# Side-chain changes in an antibody Fv against a DUF6221 family protein

The target, a DUF6221 family protein from Rhodococcus jostii: MNARDRRNDPPSIIEFLAARIDEDEADATTACAEESPHWLHHIDAGLVRPDTWCLNNGLHEWVADCLTDAGPHIARHDPARTLREVTAKRTILNEYRNLTQTIARDREKNPWFVDDDTYAAEAALRKVVTALAAVYADHPDYDQSWG

The starting Fv, with VH and VL each numbered sequentially: VH: QVQLVQSGAEVKKPGSSVKVSCKASGYSIRFMTIHWVRQAPGQGLEWIGYIFPYLDLTEYNQKFKDKATITADESTNTAYMELSSLRSEDTAVYYCARLNPLRGYWGQGTLVTVSS VL: DIQMTQSPSTLSASVGDRVTITCSASSSVELLHWYQQKPGKAPKLLIYTASKLESGVPARFSGSGSGTEFTLTISSLQPDDFATYYCHQLGTPPLTFGQGTKVEVK

Predicted structure:
Amino acid sequence: MNARDRRNDPPSIIEFLAARIDEDEADATTACAEESPHWLHHIDAGLVRPDTWCLNNGLHEWVADCLTDAGPHIARHDPARTLREVTAKRTILNEYRNLTQTIARDREKNPWFVDDDTYAAEAALRKVVTALAAVYADHPDYDQSWG
Amino acid sequence: QVQLVQSGAEVKKPGSSVKVSCKASGYSIRFMTIHWVRQAPGQGLEWIGYIFPYLDLTEYNQKFKDKATITADESTNTAYMELSSLRSEDTAVYYCARLNPLRGYWGQGTLVTVSS
Amino acid sequence: DIQMTQSPSTLSASVGDRVTITCSASSSVELLHWYQQKPGKAPKLLIYTASKLESGVPARFSGSGSGTEFTLTISSLQPDDFATYYCHQLGTPPLTFGQGTKVEVK
């Protein structure tokens, strides 16, 4: 029933980006399922850890044991930040998806009418969505023609 | 502010051609649907066609398909209409216009007079 | 081609009169605009989408109608309103204009 086989039909940029955002959300949610989504770097100890701990069982797991130079980067990119980034990316993608659907519906109703302001908006959002997709350029489904 | 400024009046002989320009300022013609409309002396308005550069799309009134050629040059932000094989019946004021209802603009018009 | 027929072709009126101009389309039209044109000037948009007043246009102008029948009304004619009025459909090429209605002093 699917319009395409996943391995034979490449996804659209919208499908690609939605999938990558969902994966980022899932990973971030898993990383903070039992602990705070906020991470701290302890420069003297070379460790990254959640900013809270679970008092009920007394056990704490370190996020990473790292060289001092990497710690601030790891802590800065914690699950809380990732989830805020997911929200922002999804909002942008939904705006673009909604606009492309509006264009398609308007063209079906009146194929000769050109709403030039809507196309200007689509062009601007396409550039933004293209830039966001490039964040995931190392993914095997990324289409180099998008860049 | 957005403006459409057209080239000046032309006097042409039958059989010749003319190219009318329509320079936009304040907004890129890439995202304008630029229409051409004519008005013969004492007559009403008659739609010729349009160009929408973003989609590389032109559309013509069939009456003018073999008479008019509409183009655009994004680097100079200028649209053009060329009229070929001019006859006296082609004497008219020619307007370029963006007919978007919320952001519509008309050029000032270009009188093309065809006489021998 | 959608034919746009205006009525009347010429209308004589006095300042203060209520003026009504009609536009009939040969088939249904979804996008209809009304323009005012004075001699030597480009047309000016008055009403868009049959009934919506363009910014800066006096409230005495109004439009109504749908489908194939449309009306432009000037509730109390002013000296500035003596001009030619055109209806225009933008939905289906060729994007035809009505033949015009000249409103002139009685």

Every structure and outcome here comes from a prediction model, and none is a laboratory measurement.

## Isoleucine in place of VH Leu99, valine in place of VH Pro101

The predicted effect of these CDR-H3 changes is positive, and the mutant becomes the incumbent. Position 99 has no stable target contact either way. Val101, unlike the proline, rests against the target's Phe113, and VH Asn100 now packs against target Asp116. The added hydrophobic contact may explain the gain, but neither change is tested alone.

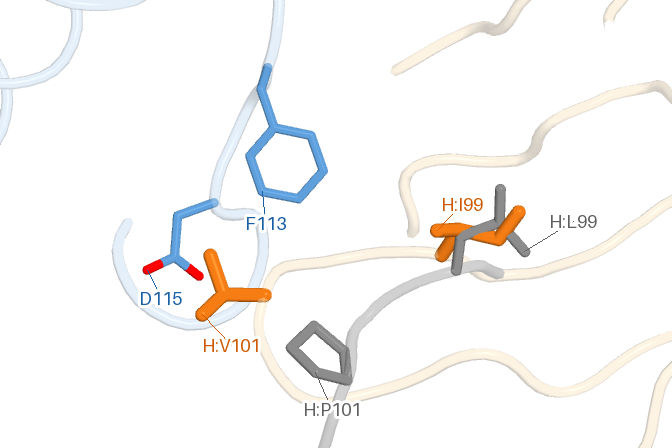
VH Ile99 and Val101 near target Phe113 and Asp115, with the old binder laid onto the new pose (old side chains gray, new orange, target blue). Only one of the repeated predictions is pictured each time, with dashes for its possible hydrogen bonds; some don't hold up in repeat predictions, and the text doesn't count them.

## Glutamine in place of VH Met32, valine in place of VH Leu57

This pair is expected to hurt badly. Met32 in CDR-H1 only grazes target Asp116, and Leu57 in CDR-H2 only grazes target Val114, yet the mutant has no reliable pose. Such faint contacts do not explain the loss; one of these residues may support its loop's shape.

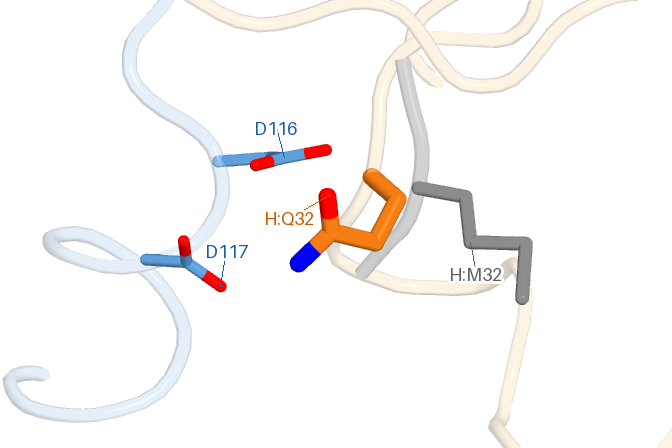
VH Gln32 near target Asp116 and Asp117, with the mutant laid onto the earlier pose.

## Threonine in place of VH Asn100

The predicted effect is negative. From CDR-H3, the asparagine hydrogen-bonds to the target's Asp116 and Asp117, whereas threonine just brushes Phe113 and Asp116. Its shorter side chain probably cannot reach those acids as the amide does.

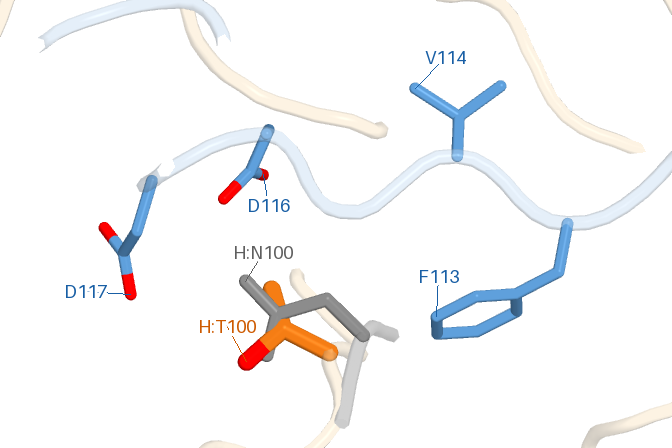
VH Thr100 with target Phe113, Val114, Asp116 and Asp117.

## Tyrosine in place of VH Thr33, methionine in place of VH Asn100

Together these are expected to hurt. Tyr33 in CDR-H1 keeps the backbone hydrogen bond to target Asp116 and reaches Trp112. Met100 lies against target Trp112, Asp115 and Asp116 but loses asparagine's hydrogen bonds, while VH Tyr50 and Phe52 let go of target Val114. Extra packing seems a poor trade for polar partners beside the acids.

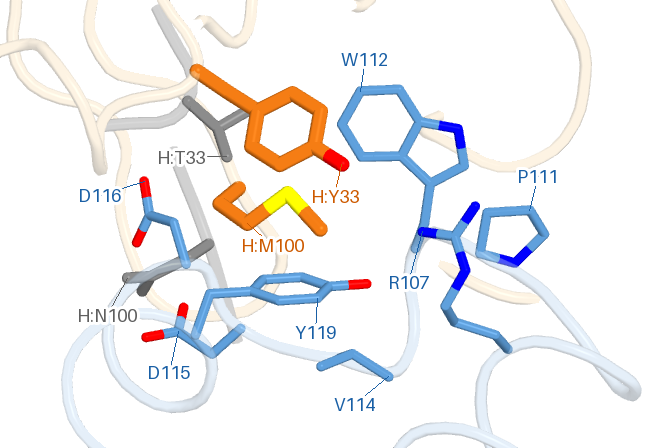
VH Tyr33 and Met100 with target residues including Trp112, Asp115 and Asp116.

## Proline in place of VH Asn100

Here the predicted effect is strongly negative, and no dependable pose emerges. Proline cannot donate the hydrogen bonds that asparagine gives the target's Asp116 and Asp117, and its ring may also distort CDR-H3.

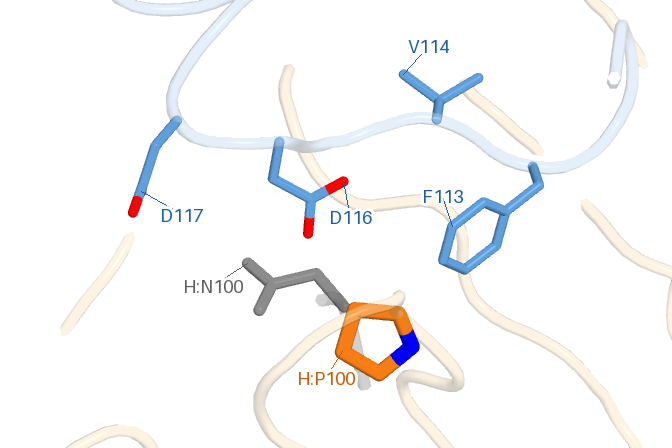
VH Pro100 with target Phe113, Val114, Asp116 and Asp117.

## Methionine in place of VH Phe52, glutamine in place of VL Leu90

Expect this mutant to hurt a great deal: the model cannot place it with confidence. In the incumbent, Phe52 in CDR-H2 covers target Val114, Asp116 and Tyr119, while Leu90 in CDR-L3 hardly meets target Phe113. Losing the rigid aromatic face is the likelier cause, though the changes are not separated.

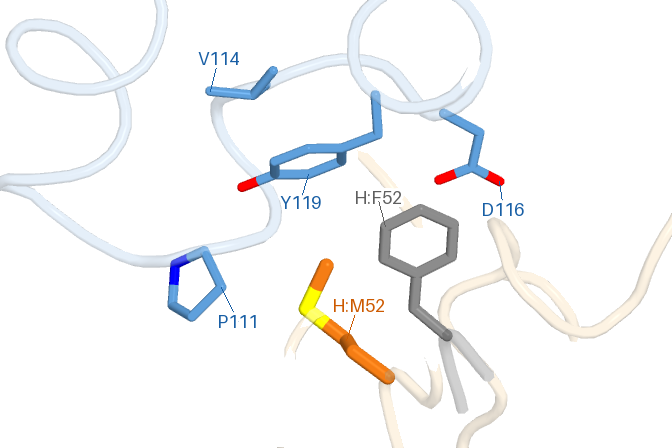
VH Met52 with target Pro111, Val114, Asp116 and Tyr119.

## Isoleucine in place of VH Leu57

The predicted effect is neutral, so the incumbent stays. Leucine's faint contact with target Val114 disappears, as does the packing of VH Tyr50 and Phe52 there, while VH Val101 picks up target Asp115. Contact with Val114 looks negotiable.

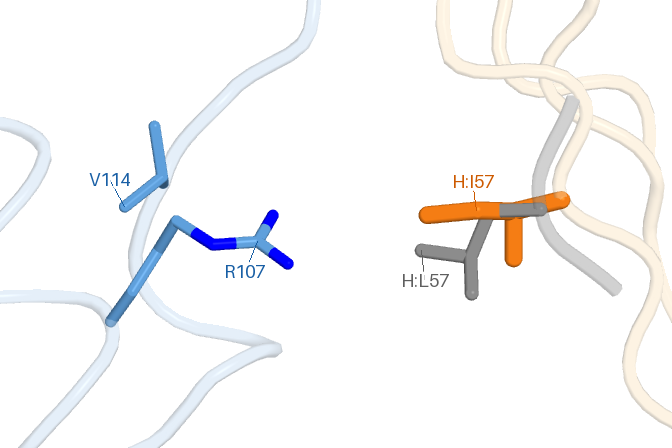
VH Ile57 with target Arg107 and Val114.

## Arginine in place of VH Thr33, threonine in place of VH Asn100

This combination is expected to hurt. Arg33 adds a salt bridge to target Asp116, packing against Trp112 and a hydrogen bond to Val114's backbone. Thr100 bonds to target Asp115 instead of Asp116 and Asp117, and VH Tyr50 loses its bond to target Trp112's backbone. Thr100 is already unfavorable alone, and arginine does not rescue it.

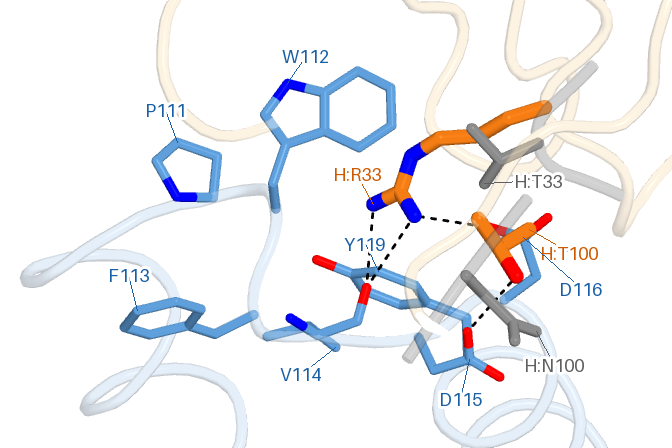
VH Arg33 and Thr100 with target residues including Trp112, Val114, Asp115 and Asp116.

## Tryptophan in place of VH Tyr54, lysine in place of VL Leu31

A large negative effect is predicted. Trp54 in CDR-H2 still lies against Tyr119 and Ala123 on the target's helix, but loses the tyrosine's hydrogen bond to Glu122. In CDR-L1, lysine gives up leucine's contact with target Phe113, and the pose moves. Losing either the hydroxyl or the hydrophobic partner could be responsible.

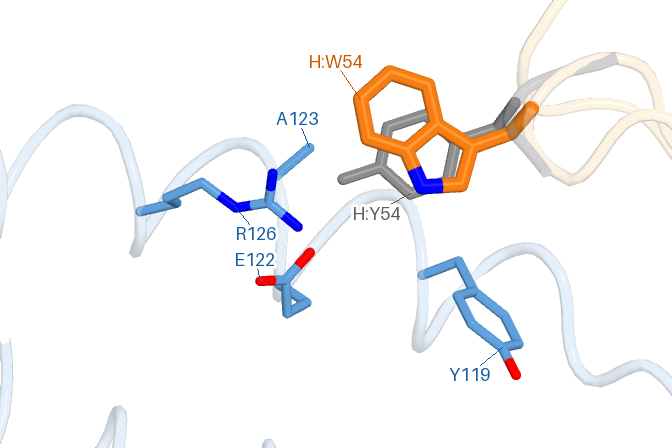
VH Trp54 with target Tyr119, Glu122, Ala123 and Arg126.

## Glutamine in place of VH Arg103, lysine in place of VL Thr92

The predicted effect of this pair is negative. Arg103 in CDR-H3 forms a salt bridge with target Asp117, which neutral glutamine scarcely reaches, and VH Asn100 loses its bond to that aspartate too. Lys92 in CDR-L3 adds only a glancing contact with target Trp112. Leaving Asp117 short of partners is the probable cost.

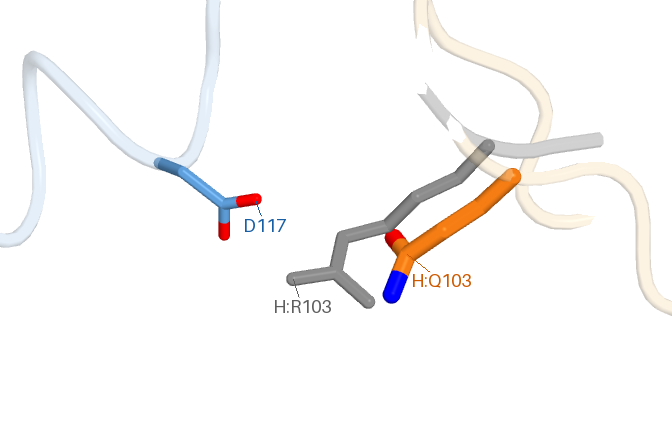
VH Gln103 with target Asp117.

## Threonine in place of VL Gly91

This CDR-L3 change is expected neither to help nor to hurt, and is not kept. Both residues merely skim the target's Asn110 and Trp112. VH Tyr50 loses its bond to that tryptophan's backbone at no evident cost.

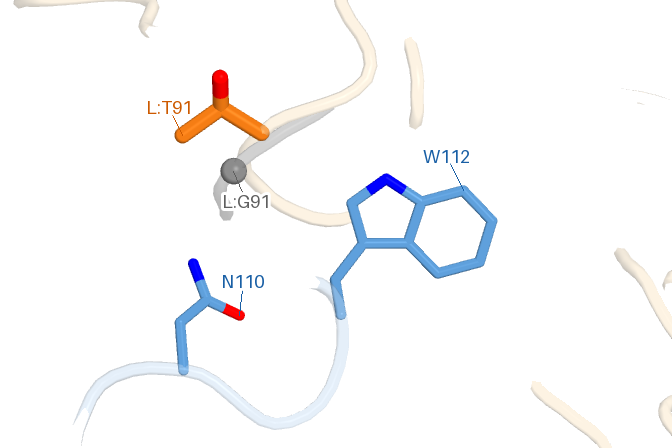
VL Thr91 with target Asn110 and Trp112.

## Tyrosine in place of VL Leu90, tryptophan in place of VL Gly91

The prediction is essentially unchanged, and the incumbent stands. Where contacts were faint, Tyr90 now packs against target Phe113, and Trp91 against Lys109 and Asn110, with a backbone hydrogen bond to the latter. However, VH Tyr50 loses its bond to target Trp112 and its contact with Val114. CDR-L3 seems to accept bulk without profiting from it.

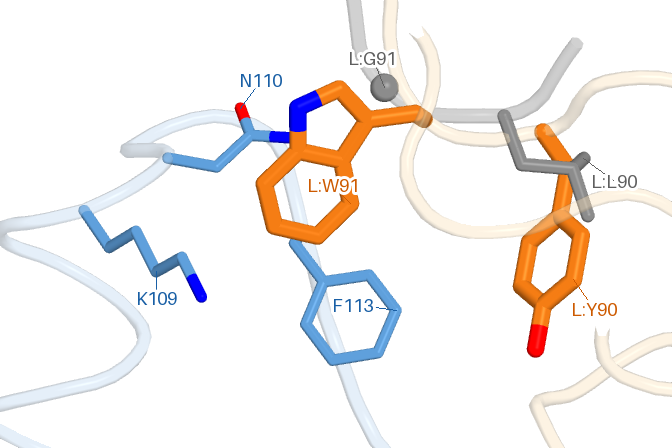
VL Tyr90 and Trp91 with target Lys109, Asn110 and Phe113.

## Methionine in place of VH Thr33

This change is expected to help, and it gives a new incumbent. Threonine sits against target Asp116; methionine instead meets Pro111, Trp112 and Tyr119, rings that suit a flexible hydrophobic chain. The pose shifts, and VH Tyr27 now packs against target Asp116 and hydrogen-bonds to Asp117. These gains apparently outweigh the loss of VH Tyr50's bond to target Trp112 and of the CDR-H2 packing against Val114.

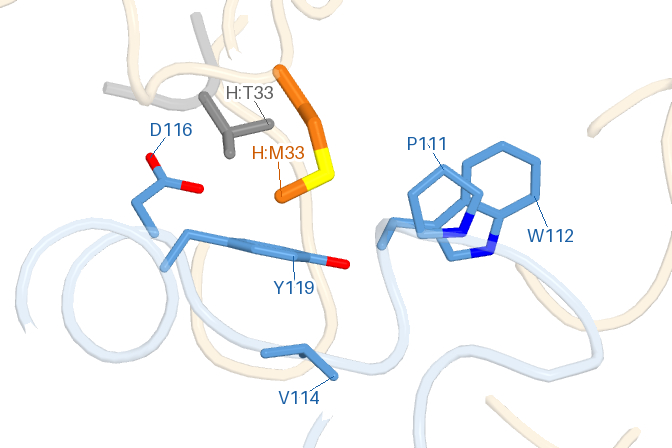
VH Met33 with target Pro111, Trp112, Val114, Asp116 and Tyr119.

## Isoleucine in place of VL Pro93

No real effect is predicted, so proline stays. Either residue rests against target Trp112 from CDR-L3, suggesting that nonpolar surface matters here more than proline's ring. A new contact between VH Met33 and target Asp116 brings no evident benefit.

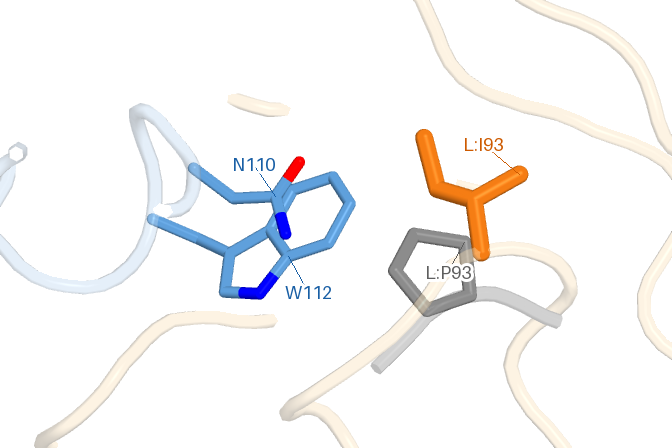
VL Ile93 with target Asn110 and Trp112.

## Tyrosine in place of VH Met33, asparagine in place of VH Tyr54

The predicted effect is sharply negative. Tyr33 bonds to target Pro111's backbone and meets Trp112 and Asp116, but leaves Tyr119. Asn54 hardly reaches target Tyr119 and gives up Ala123 and Glu122, while VH Tyr27 loses some of its hold on the target's aspartates. Stripping packing from the helix may be the main problem, though either change could contribute.

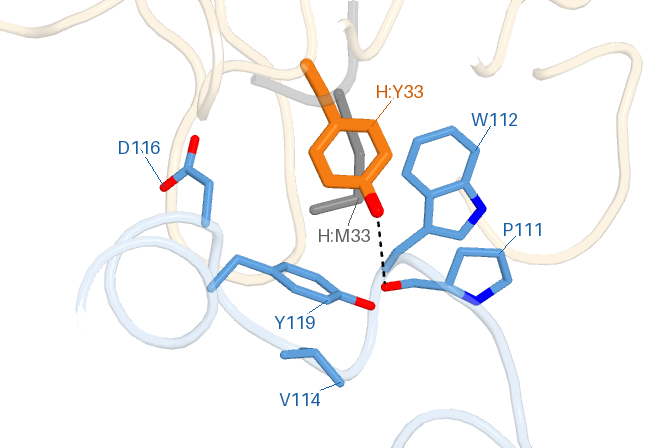
VH Tyr33 with target Pro111, Trp112, Val114, Asp116 and Tyr119.

## Aspartate in place of VH Tyr50

This CDR-H2 change is expected to hurt severely. In the incumbent, the tyrosine lies against target Pro111 and Trp112; aspartate makes no lasting contact. The pose shifts, VH Met33 picks up target Val114 and Asp116, and VH Tyr27 loses Asp116 and Asp117. A short, charged side chain is presumably a poor substitute beside those nonpolar rings.

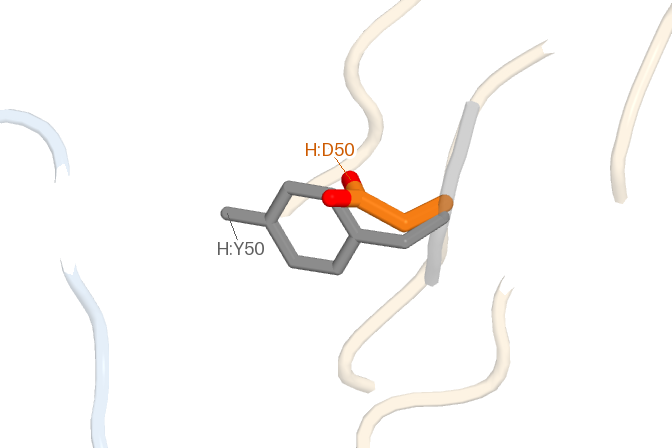
VH Asp50, with the old binder laid onto the new pose and no target residue close enough to draw.

## Isoleucine in place of VH Met33, aspartate in place of VL Glu30

The predicted effect is positive, and both changes are kept. Ile33 holds target Pro111 and Trp112 but no longer Tyr119. Asp30 in CDR-L1 retains the salt bridge to target Lys109 and the contact with Phe113, though it stops packing against the lysine. VH Tyr54 gains a hydrogen bond to target Arg126. That bond or the less flexible side chains may help, but neither change can be credited separately.

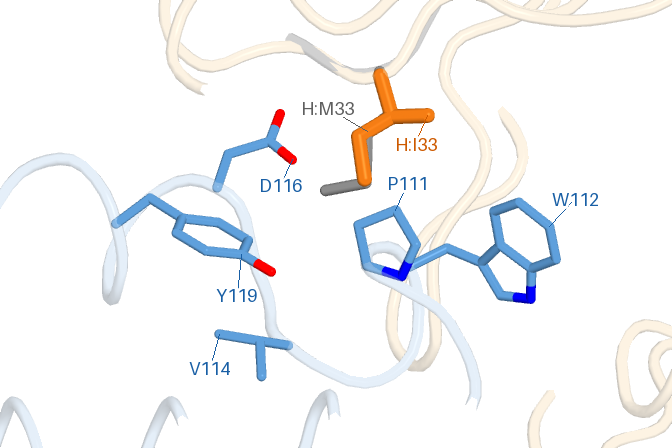
VH Ile33 with target Pro111, Trp112, Val114, Asp116 and Tyr119.

## The resulting design

The best design carries VH Ile33, Ile99 and Val101 with VL Asp30. Its predicted improvement over the start is large, and the modelled interface is moderately confident.

Its sequence: VH: QVQLVQSGAEVKKPGSSVKVSCKASGYSIRFMIIHWVRQAPGQGLEWIGYIFPYLDLTEYNQKFKDKATITADESTNTAYMELSSLRSEDTAVYYCARINVLRGYWGQGTLVTVSS VL: DIQMTQSPSTLSASVGDRVTITCSASSSVDLLHWYQQKPGKAPKLLIYTASKLESGVPARFSGSGSGTEFTLTISSLQPDDFATYYCHQLGTPPLTFGQGTKVEVK

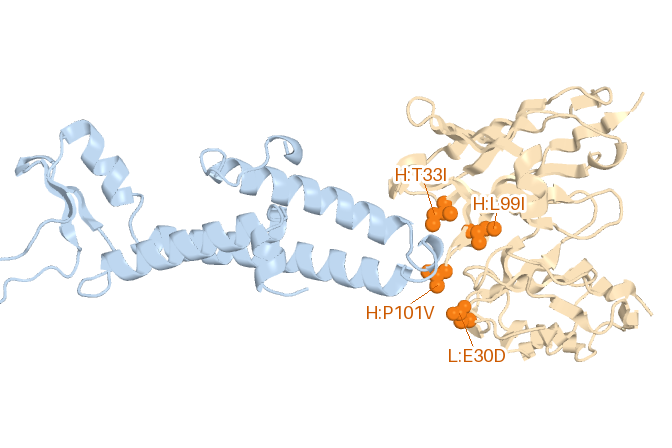
The whole final complex, with the target pale blue, the binder pale orange and side chains that differ from the start as orange spheres.

## What the predictions favor against this target

Around the target's Pro111, Trp112 and Phe113, the predictions favor nonpolar surface: methionine or isoleucine at VH 33 and tyrosine at VH 50, with VH Val101 and VL Leu31 against the phenylalanine. At the edge of this patch, an acid at VL 30 pairs with target Lys109.

The target's Asp115, Asp116 and Asp117 suit hydrogen-bond donors and positive charge, supplied by VH Tyr27, Arg98, Asn100 and Arg103. Along the helix, target Tyr119 and Ala123 suit aromatic cover from VH Phe31, Phe52 and Tyr54, and that tyrosine also bonds to target Glu122 and Arg126.

Avoid threonine or proline at VH 100 and aspartate at VH 50. Be wary of replacing VH Phe52, Tyr54 or Arg103, or VL Leu31, although the evidence there comes only from paired changes. Extra bulk in CDR-L3 brings no predicted gain, and new contacts elsewhere do not appear to make up for losing Asn100's hydrogen bonds.